# Shaping a nanobody against a MafI family immunity protein

The target is a MafI family immunity protein from Actinomycetes, possibly a single domain of it.

Target sequence: MEPDYFMWVAAELRELASRLRGRLSDSAERLVEEYVSVNELGLALESLVDALAEAEQPVSADERATMLALANPMGLQDEVTRALAFCPLP

The site is mostly helical, with aromatic and small nonpolar side chains lying among acidic ones. The binder is a 118-residue nanobody whose binding loops are CDR1, CDR2 and CDR3.

Starting sequence: QVQLQESGGGLVQAGGSLRLSCAASGTTVSSYYMGWYRQAPGKERELVAGILPSGFTIYADSVKSRFTISRDNAKNTVYLQMNSLKPEDTAVYYCAASRATIFVPDYWGQGTQVTVSS

Predicted starting complex, target first:
Amino acid sequence: MEPDYFMWVAAELRELASRLRGRLSDSAERLVEEYVSVNELGLALESLVDALAEAEQPVSADERATMLALANPMGLQDEVTRALAFCPLP
Amino acid sequence: QVQLQESGGGLVQAGGSLRLSCAASGTTVSSYYMGWYRQAPGKERELVAGILPSGFTIYADSVKSRFTISRDNAKNTVYLQMNSLKPEDTAVYYCAASRATIFVPDYWGQGTQVTVSS
Repeated sequence: MEPDYFMWVAAELRELASRLRGRLSDSAERLVEEYVSVNELGLALESLVDALAEAEQPVSADERATMLALANPMGLQDEVTRALAFCPLP
Repeated sequence: QVQLQESGGGLVQAGGSLRLSCAASGTTVSSYYMGWYRQAPGKERELVAGILPSGFTIYADSVKSRFTISRDNAKNTVYLQMNSLKPEDTAVYYCAASRATIFVPDYWGQGTQVTVSS
């Protein structure tokens, strides 16, 4: 499980970033991918939610559930929750 | 209500093949994170293979190149093709579905026994 865990998290982050296309600036998208490519999955998630929060982008309930599920094993629940407070529901 | 029903398990000799099926109702498999898990006696349930809504697939190292996950959206069914089976693959295999992430499945099937004899 442990080696596959990081590969699965990276895949989920890429899936999430793809779903958020158009809600992230080009530079934010590149930064998230750079972090994923070097296995900095926590920084990738933080950068993604921070970009959404700064732009006050709408984030659906399912998208929030994904972000929080990814945050939990990385200890980022508080950070993600705080960022998502700036994002309206669609 | 989402329901998952596994089938295709059984007894097979080492080196053989089995194809597991997971028929879903109450949801669309293409919009869920779908996975196959297995649990051998006395061990924790482990993720074997997963397929993301985008179609991205992932496998445990122990089954890579031998097992293939796929889905048939028209039949609302997910498959696990298991080739070159080994005795250590003996377990109850579970289908699981999640709206958010495979690490927190929302729904589980009842499981199907796979037994690989030497």

Every structure and binding outcome here is computed, not measured. Each step changes the binder and is compared with the working design, the best one so far. Numbering is sequential along each chain and follows no antibody scheme.

## CDR2, CDR3 and the target's first helix

Step 1. Binder I58 rests against target W8, while I51 has no steady contact. Is the I51F, I58F variant a stronger binder?

Prediction: No, weaker. No reliable binding arrangement emerges. Two added rings may crowd CDR2, but their effects cannot be separated.

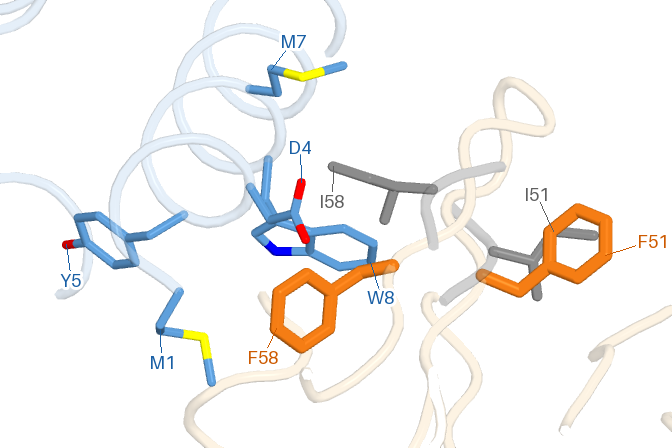
I58F and I51F near target M1, D4, Y5, M7 and W8, with old side chains gray, new ones orange and target residues blue. Dashes in these pictures mark polar contacts in a single prediction; the text goes by what most predictions agree on, which may be fewer bonds.

Step 2. Binder F56 lies against target A11, Y59 grazes target D4, and R99 grazes target D62. Judge the F56Y, Y59F, R99K variant: does binding drop?

Prediction: No, it holds steady. Y56 keeps target A11, F59 brushes target W8, and K99 settles against target D62, while binder I102 loses its packing with target W8. These conservative changes seem to trade small contacts, and they are not kept.

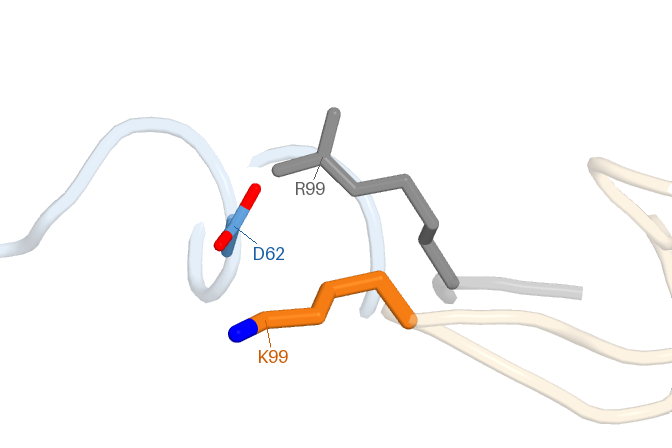
R99K beside target D62.

Step 3. Binder S54 hydrogen-bonds to target E15, I102 touches target W8 and makes a backbone hydrogen bond to target E12, and I51 has no steady partner. What would you expect from I51G, S54I and I102V?

Prediction: Expect much weaker binding. The binder cannot be placed with confidence. Isoleucine lacks serine's hydrogen-bonding hydroxyl, valine has less reach, and glycine may loosen CDR2, so any of them could contribute.

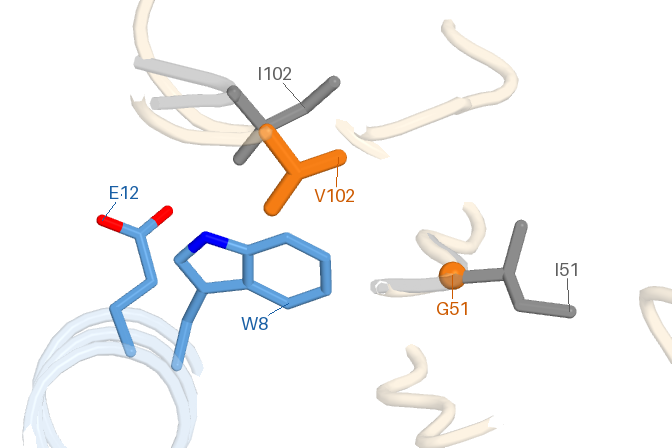
I102V and I51G laid onto the working design's pose, with target W8 and E12.

Step 4. Binder S54 bonds to target E15, and F103 nestles among target Y5, W8, V9 and E12. Would ordering S54D with F103Y give a better binder?

Prediction: No, a far worse one, with no dependable pose. Aspartate probably repels target E15, and tyrosine's hydroxyl may fit poorly in a largely nonpolar patch.

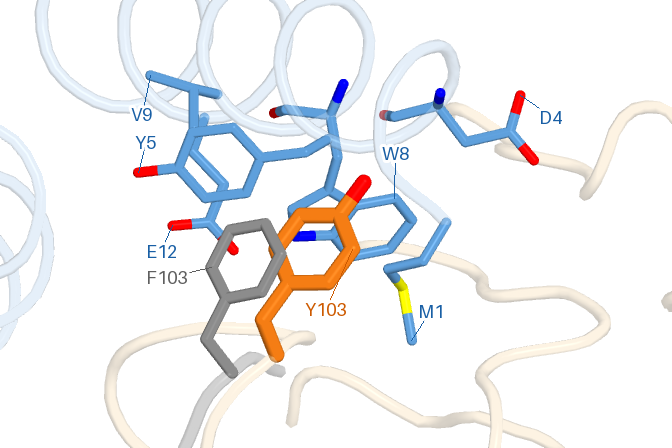
F103Y laid onto the working design's pose, with target M1, D4, Y5, W8, V9 and E12.

## CDR3 between the target's helices

Step 5. Binder I58 touches target W8, while A100 meets target A65 and bonds through the backbone to target T66. Does binding get worse or better with I58G and A100F?

Prediction: Most likely neither. G58 only skims target M7 and W8, but binder F56 gains contact with that tryptophan, and F100 spreads over target D62, A65 and T66. The gains may offset the loss. The working design stays.

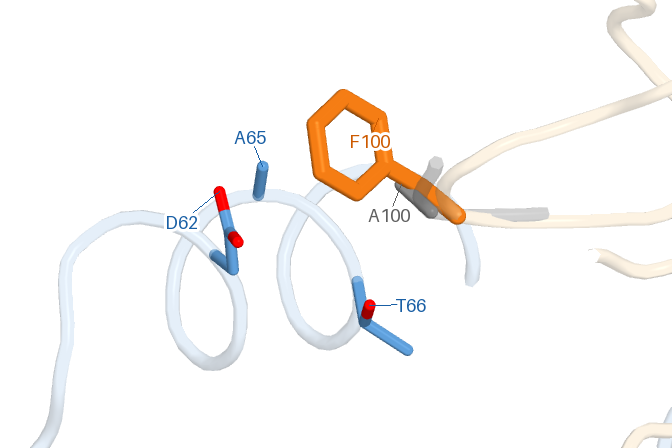
A100F with target D62, A65 and T66.

Step 6. Binder S54 bonds to target E15, and R99 just reaches target D62. Is the S54N, R99P variant a stronger binder?

Prediction: No, weaker. Its placement is too uncertain to read contacts from. Asparagine may be too long to reproduce serine's bond, or proline may bend CDR3 unfavorably.

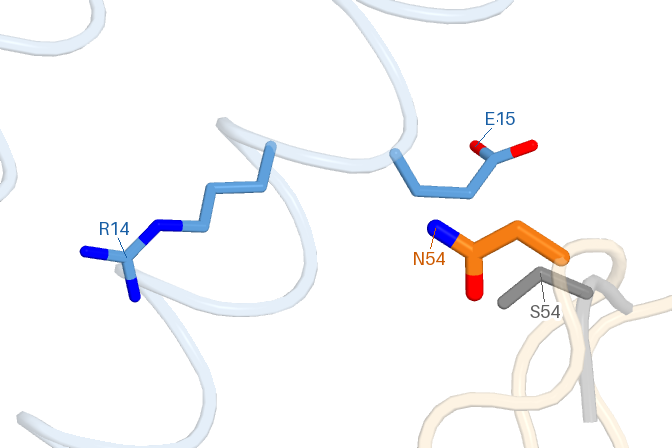
S54N near target R14 and E15.

Step 7. Binder T101 hydrogen-bonds to target E12 and touches target A69. I58 meets target W8, and R99 grazes target D62. Judge I58G, R99E and T101G together: does binding drop?

Prediction: Yes, sharply, and no clear pose remains. I58G is tolerated in step 5, though with a different partner. Suspicion therefore leans toward the new acid near target D62 and the lost threonine side chain.

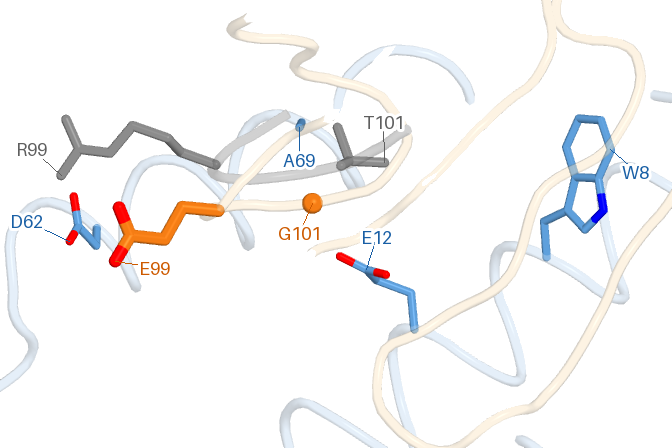
T101G and R99E with target W8, E12, D62 and A69.

Step 8. Binder S54 bonds to target E15, F56 covers target A11, and F103 contacts target Y5, W8, V9 and E12. What would you expect from S54W, F56T and F103H?

Prediction: Expect far weaker binding, with no trustworthy placement. A bulky ring replaces a small hydrogen-bond donor while two nonpolar rings give way to more polar groups, plausibly weakening both loops' hold.

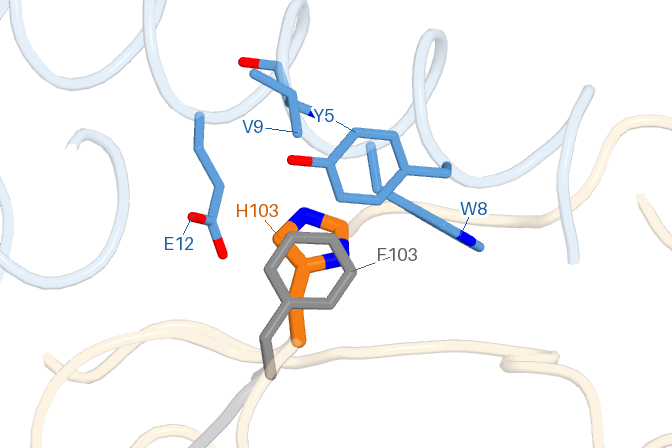
F103H with target Y5, W8, V9 and E12.

Step 9. Binder Y59 and R99 lightly touch target D4 and D62, respectively, and F103 fills the patch around target Y5 and W8. Would ordering Y59R, R99F and F103L give a better binder?

Prediction: No, an equivalent one, which is not kept. R59 brushes target M7 and W8, and F99 brushes target D62 and T66. L103 packs against target Y5 and W8 only, suggesting that nonpolar contact with those rings can suffice.

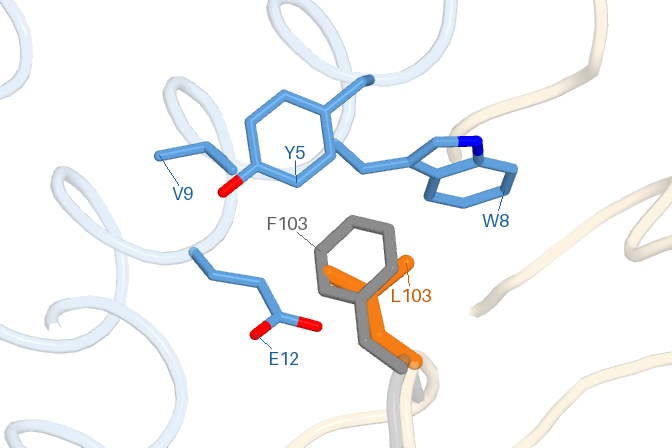
F103L with target Y5, W8, V9 and E12.

Step 10. Binder T101 bonds to target E12 and touches target A69, while F103 sits against target Y5, W8, V9 and E12. Does binding get worse or better with T101D and F103L?

Prediction: Much worse, most likely, with no settled pose. Since step 9 tolerates F103L, T101D is the likelier cause: it puts a negative charge where a hydroxyl faced target E12.

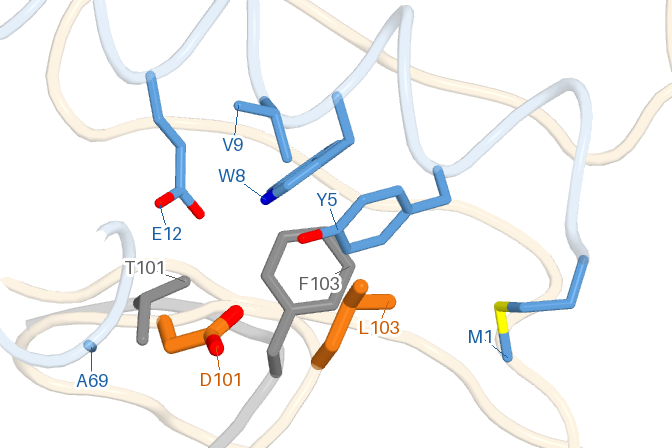
F103L and T101D laid onto the working design's pose, with target M1, Y5, W8, V9, E12 and A69.

## The loops around target E12 and E15

Step 11. Binder Y33, in CDR1, leans on target E12. I58 meets target W8, and R99 skims target D62. Is the Y33P, I58G, R99D variant a stronger binder?

Prediction: No, far weaker, and its position on the target is unresolved. Proline and glycine both remove packing surface, proline may distort the backbone, and aspartate may repel target D62.

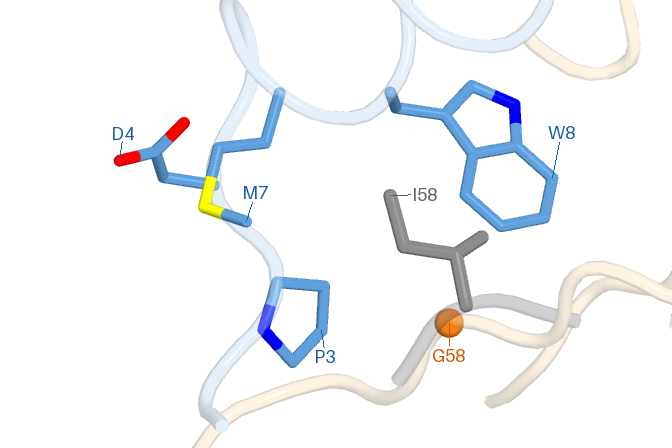
I58G with target P3, D4, M7 and W8.

Step 12. Binder R99 grazes target D62, and T101 contacts target E12 and A69. Judge R99E with T101D: does binding drop?

Prediction: Yes, steeply. No convincing complex forms. Both changes bring acids toward target acids, so repulsion is a reasonable inference that also fits steps 7, 10 and 11.

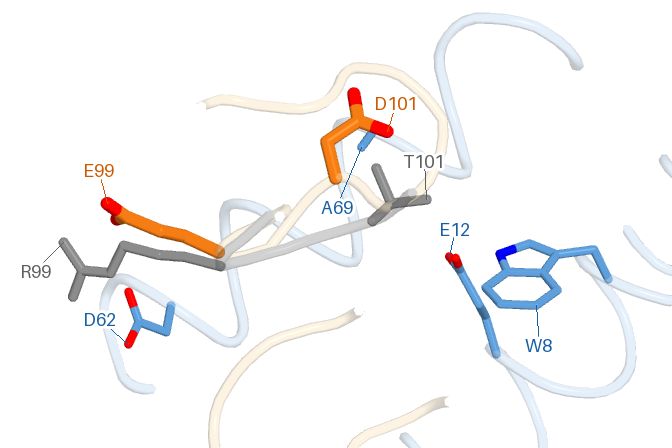
T101D and R99E laid onto the working design's pose, with target W8, E12, D62 and A69.

Step 13. Binder Y33 rests on target E12, and I58 on target W8. What would you expect from Y33H with I58T?

Prediction: Expect stronger binding, probably. Both changes enter the working design. H33 hydrogen-bonds to target E12, and T58 touches target W8 and A11. Binder F56 gains target R14, while T101 trades its bond to target E12 and contact with target A69 for packing against target E12 and T66. Either histidine's bond or threonine's compact fit could explain the gain.

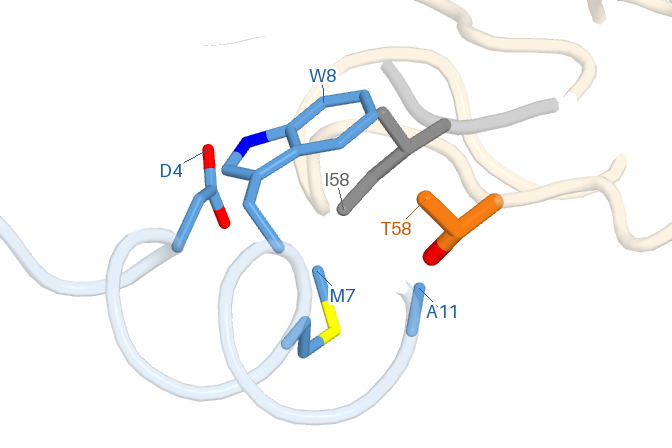
I58T with target D4, M7, W8 and A11.

Step 14. Binder F56 now lies against target R14 and E15, and T101 against target E12, T66 and L70. Would ordering F56P with T101S give a better binder?

Prediction: No, a worse one. S101 hydrogen-bonds to target E12, but P56 has no lasting contact. Binder L52 also loses target E12, and T58 loses target A11. The new bond apparently cannot repay the lost packing.

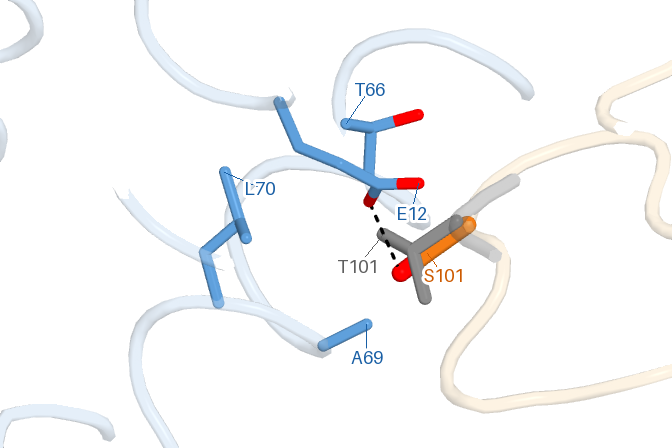
T101S with target E12, T66, A69 and L70.

Step 15. Binder P53 touches target E15. I102 lies against target W8 and E12, with a backbone bond to the latter. Does binding get worse or better with P53K and I102D?

Prediction: Far worse, most likely, with no reliable pose. Lysine might suit an acidic neighbor, but losing proline may relax CDR2. Aspartate probably sacrifices nonpolar contact with target W8 while repelling target E12.

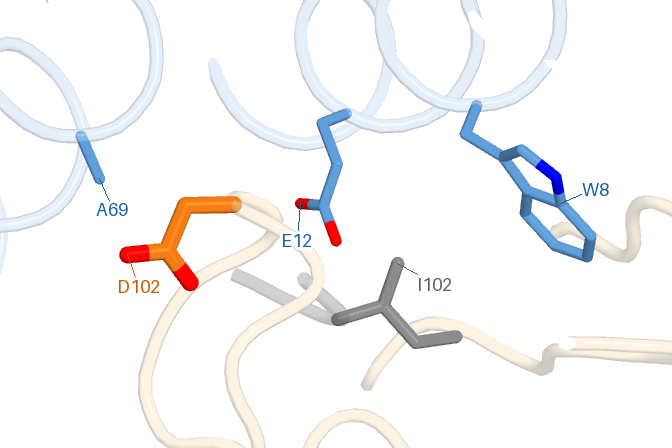
I102D laid onto the working design's pose, with target W8, E12 and A69.

Step 16. Binder H33 bonds to target E12, G50 scarcely reaches target W8, and L52 touches target A11, E12 and E15. Is the H33Y, G50N, L52F variant a stronger binder?

Prediction: Yes, much stronger, and it becomes the working design. Y33 lies against target E12 and E15, N50 meets target W8, and F52 keeps leucine's partners. Binder T58 gains target M7, F56 loses target R14, and T101 returns to its starting contacts. The larger side chains at 50 and 52 may fill the interface more fully, although no change is tested alone. Histidine's bond appears dispensable in this setting.

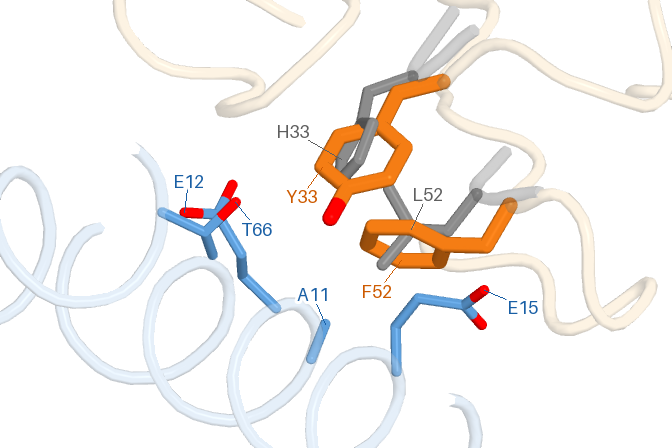
L52F and H33Y with target A11, E12, E15 and T66.

Step 17. Binder Y33 and F52 cover target E12 and E15, with F52 also on target A11. A100 touches target A65 and bonds through the backbone to target T66. Judge Y33A, F52L and A100R together: does binding drop?

Prediction: Yes, greatly, leaving no well-defined pose. Removing both rings probably strips packing from the helix. Arginine's role is unclear, since step 5 shows that position 100 can accept bulk.

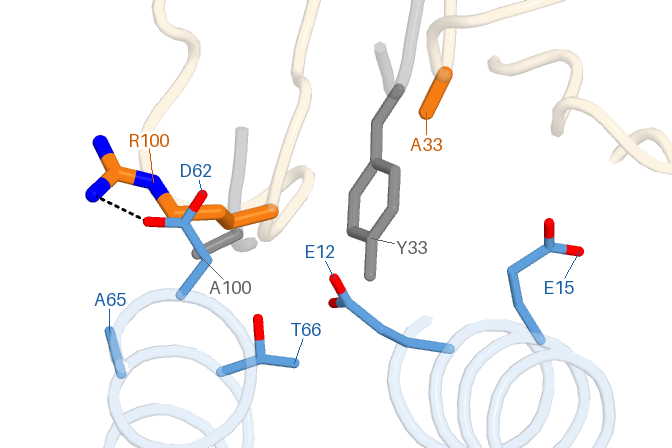
A100R and Y33A with target E12, E15, D62, A65 and T66.

## The whole interface

The best design comes from step 16 and differs from the start by G50N, L52F and I58T. It is predicted to bind far better than the start, with moderate confidence in the modelled interface.

Final sequence: QVQLQESGGGLVQAGGSLRLSCAASGTTVSSYYMGWYRQAPGKERELVANIFPSGFTTYADSVKSRFTISRDNAKNTVYLQMNSLKPEDTAVYYCAASRATIFVPDYWGQGTQVTVSS

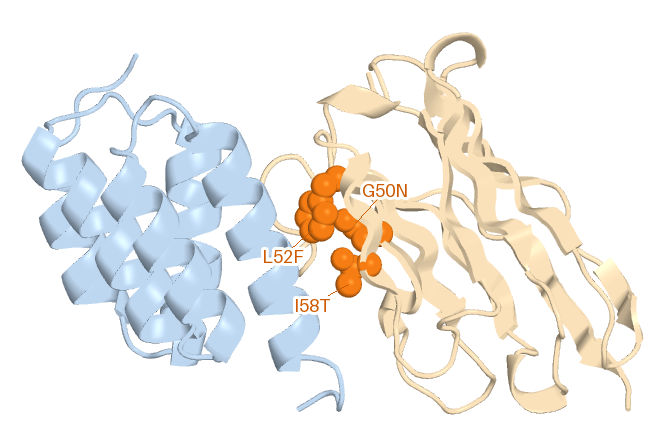
The final complex, with the target pale blue, the binder pale orange and side chains that differ from the start as orange spheres.

The predictions favor a binder that surrounds target W8, here with framework L47, N50, T58, I102 and F103. Positions 102 and 103 appear to suit nonpolar side chains, with leucine tolerated at 103 in one combination. Compact polar residues fit at 50 and 58. Along target A11, E12 and E15, the favored design places aromatic rings at binder positions 33, 52 and 56.

The predictions also favor small hydroxyl side chains facing the glutamates: binder S54 for target E15 and T101 for target E12. At the edges, binder A100 and D61 make backbone bonds to target T66 and D4, the latter despite like charges. Binder R99 forms a salt bridge with target D62, though variants with lysine or phenylamine there hold steady.

The changes to avoid are acids at binder positions 54, 99, 101 and 102, prolines at 33, 56 and 99, and replacements of S54. Each appears only in variants predicted to bind worse, but always alongside other changes, so its individual cost remains an inference.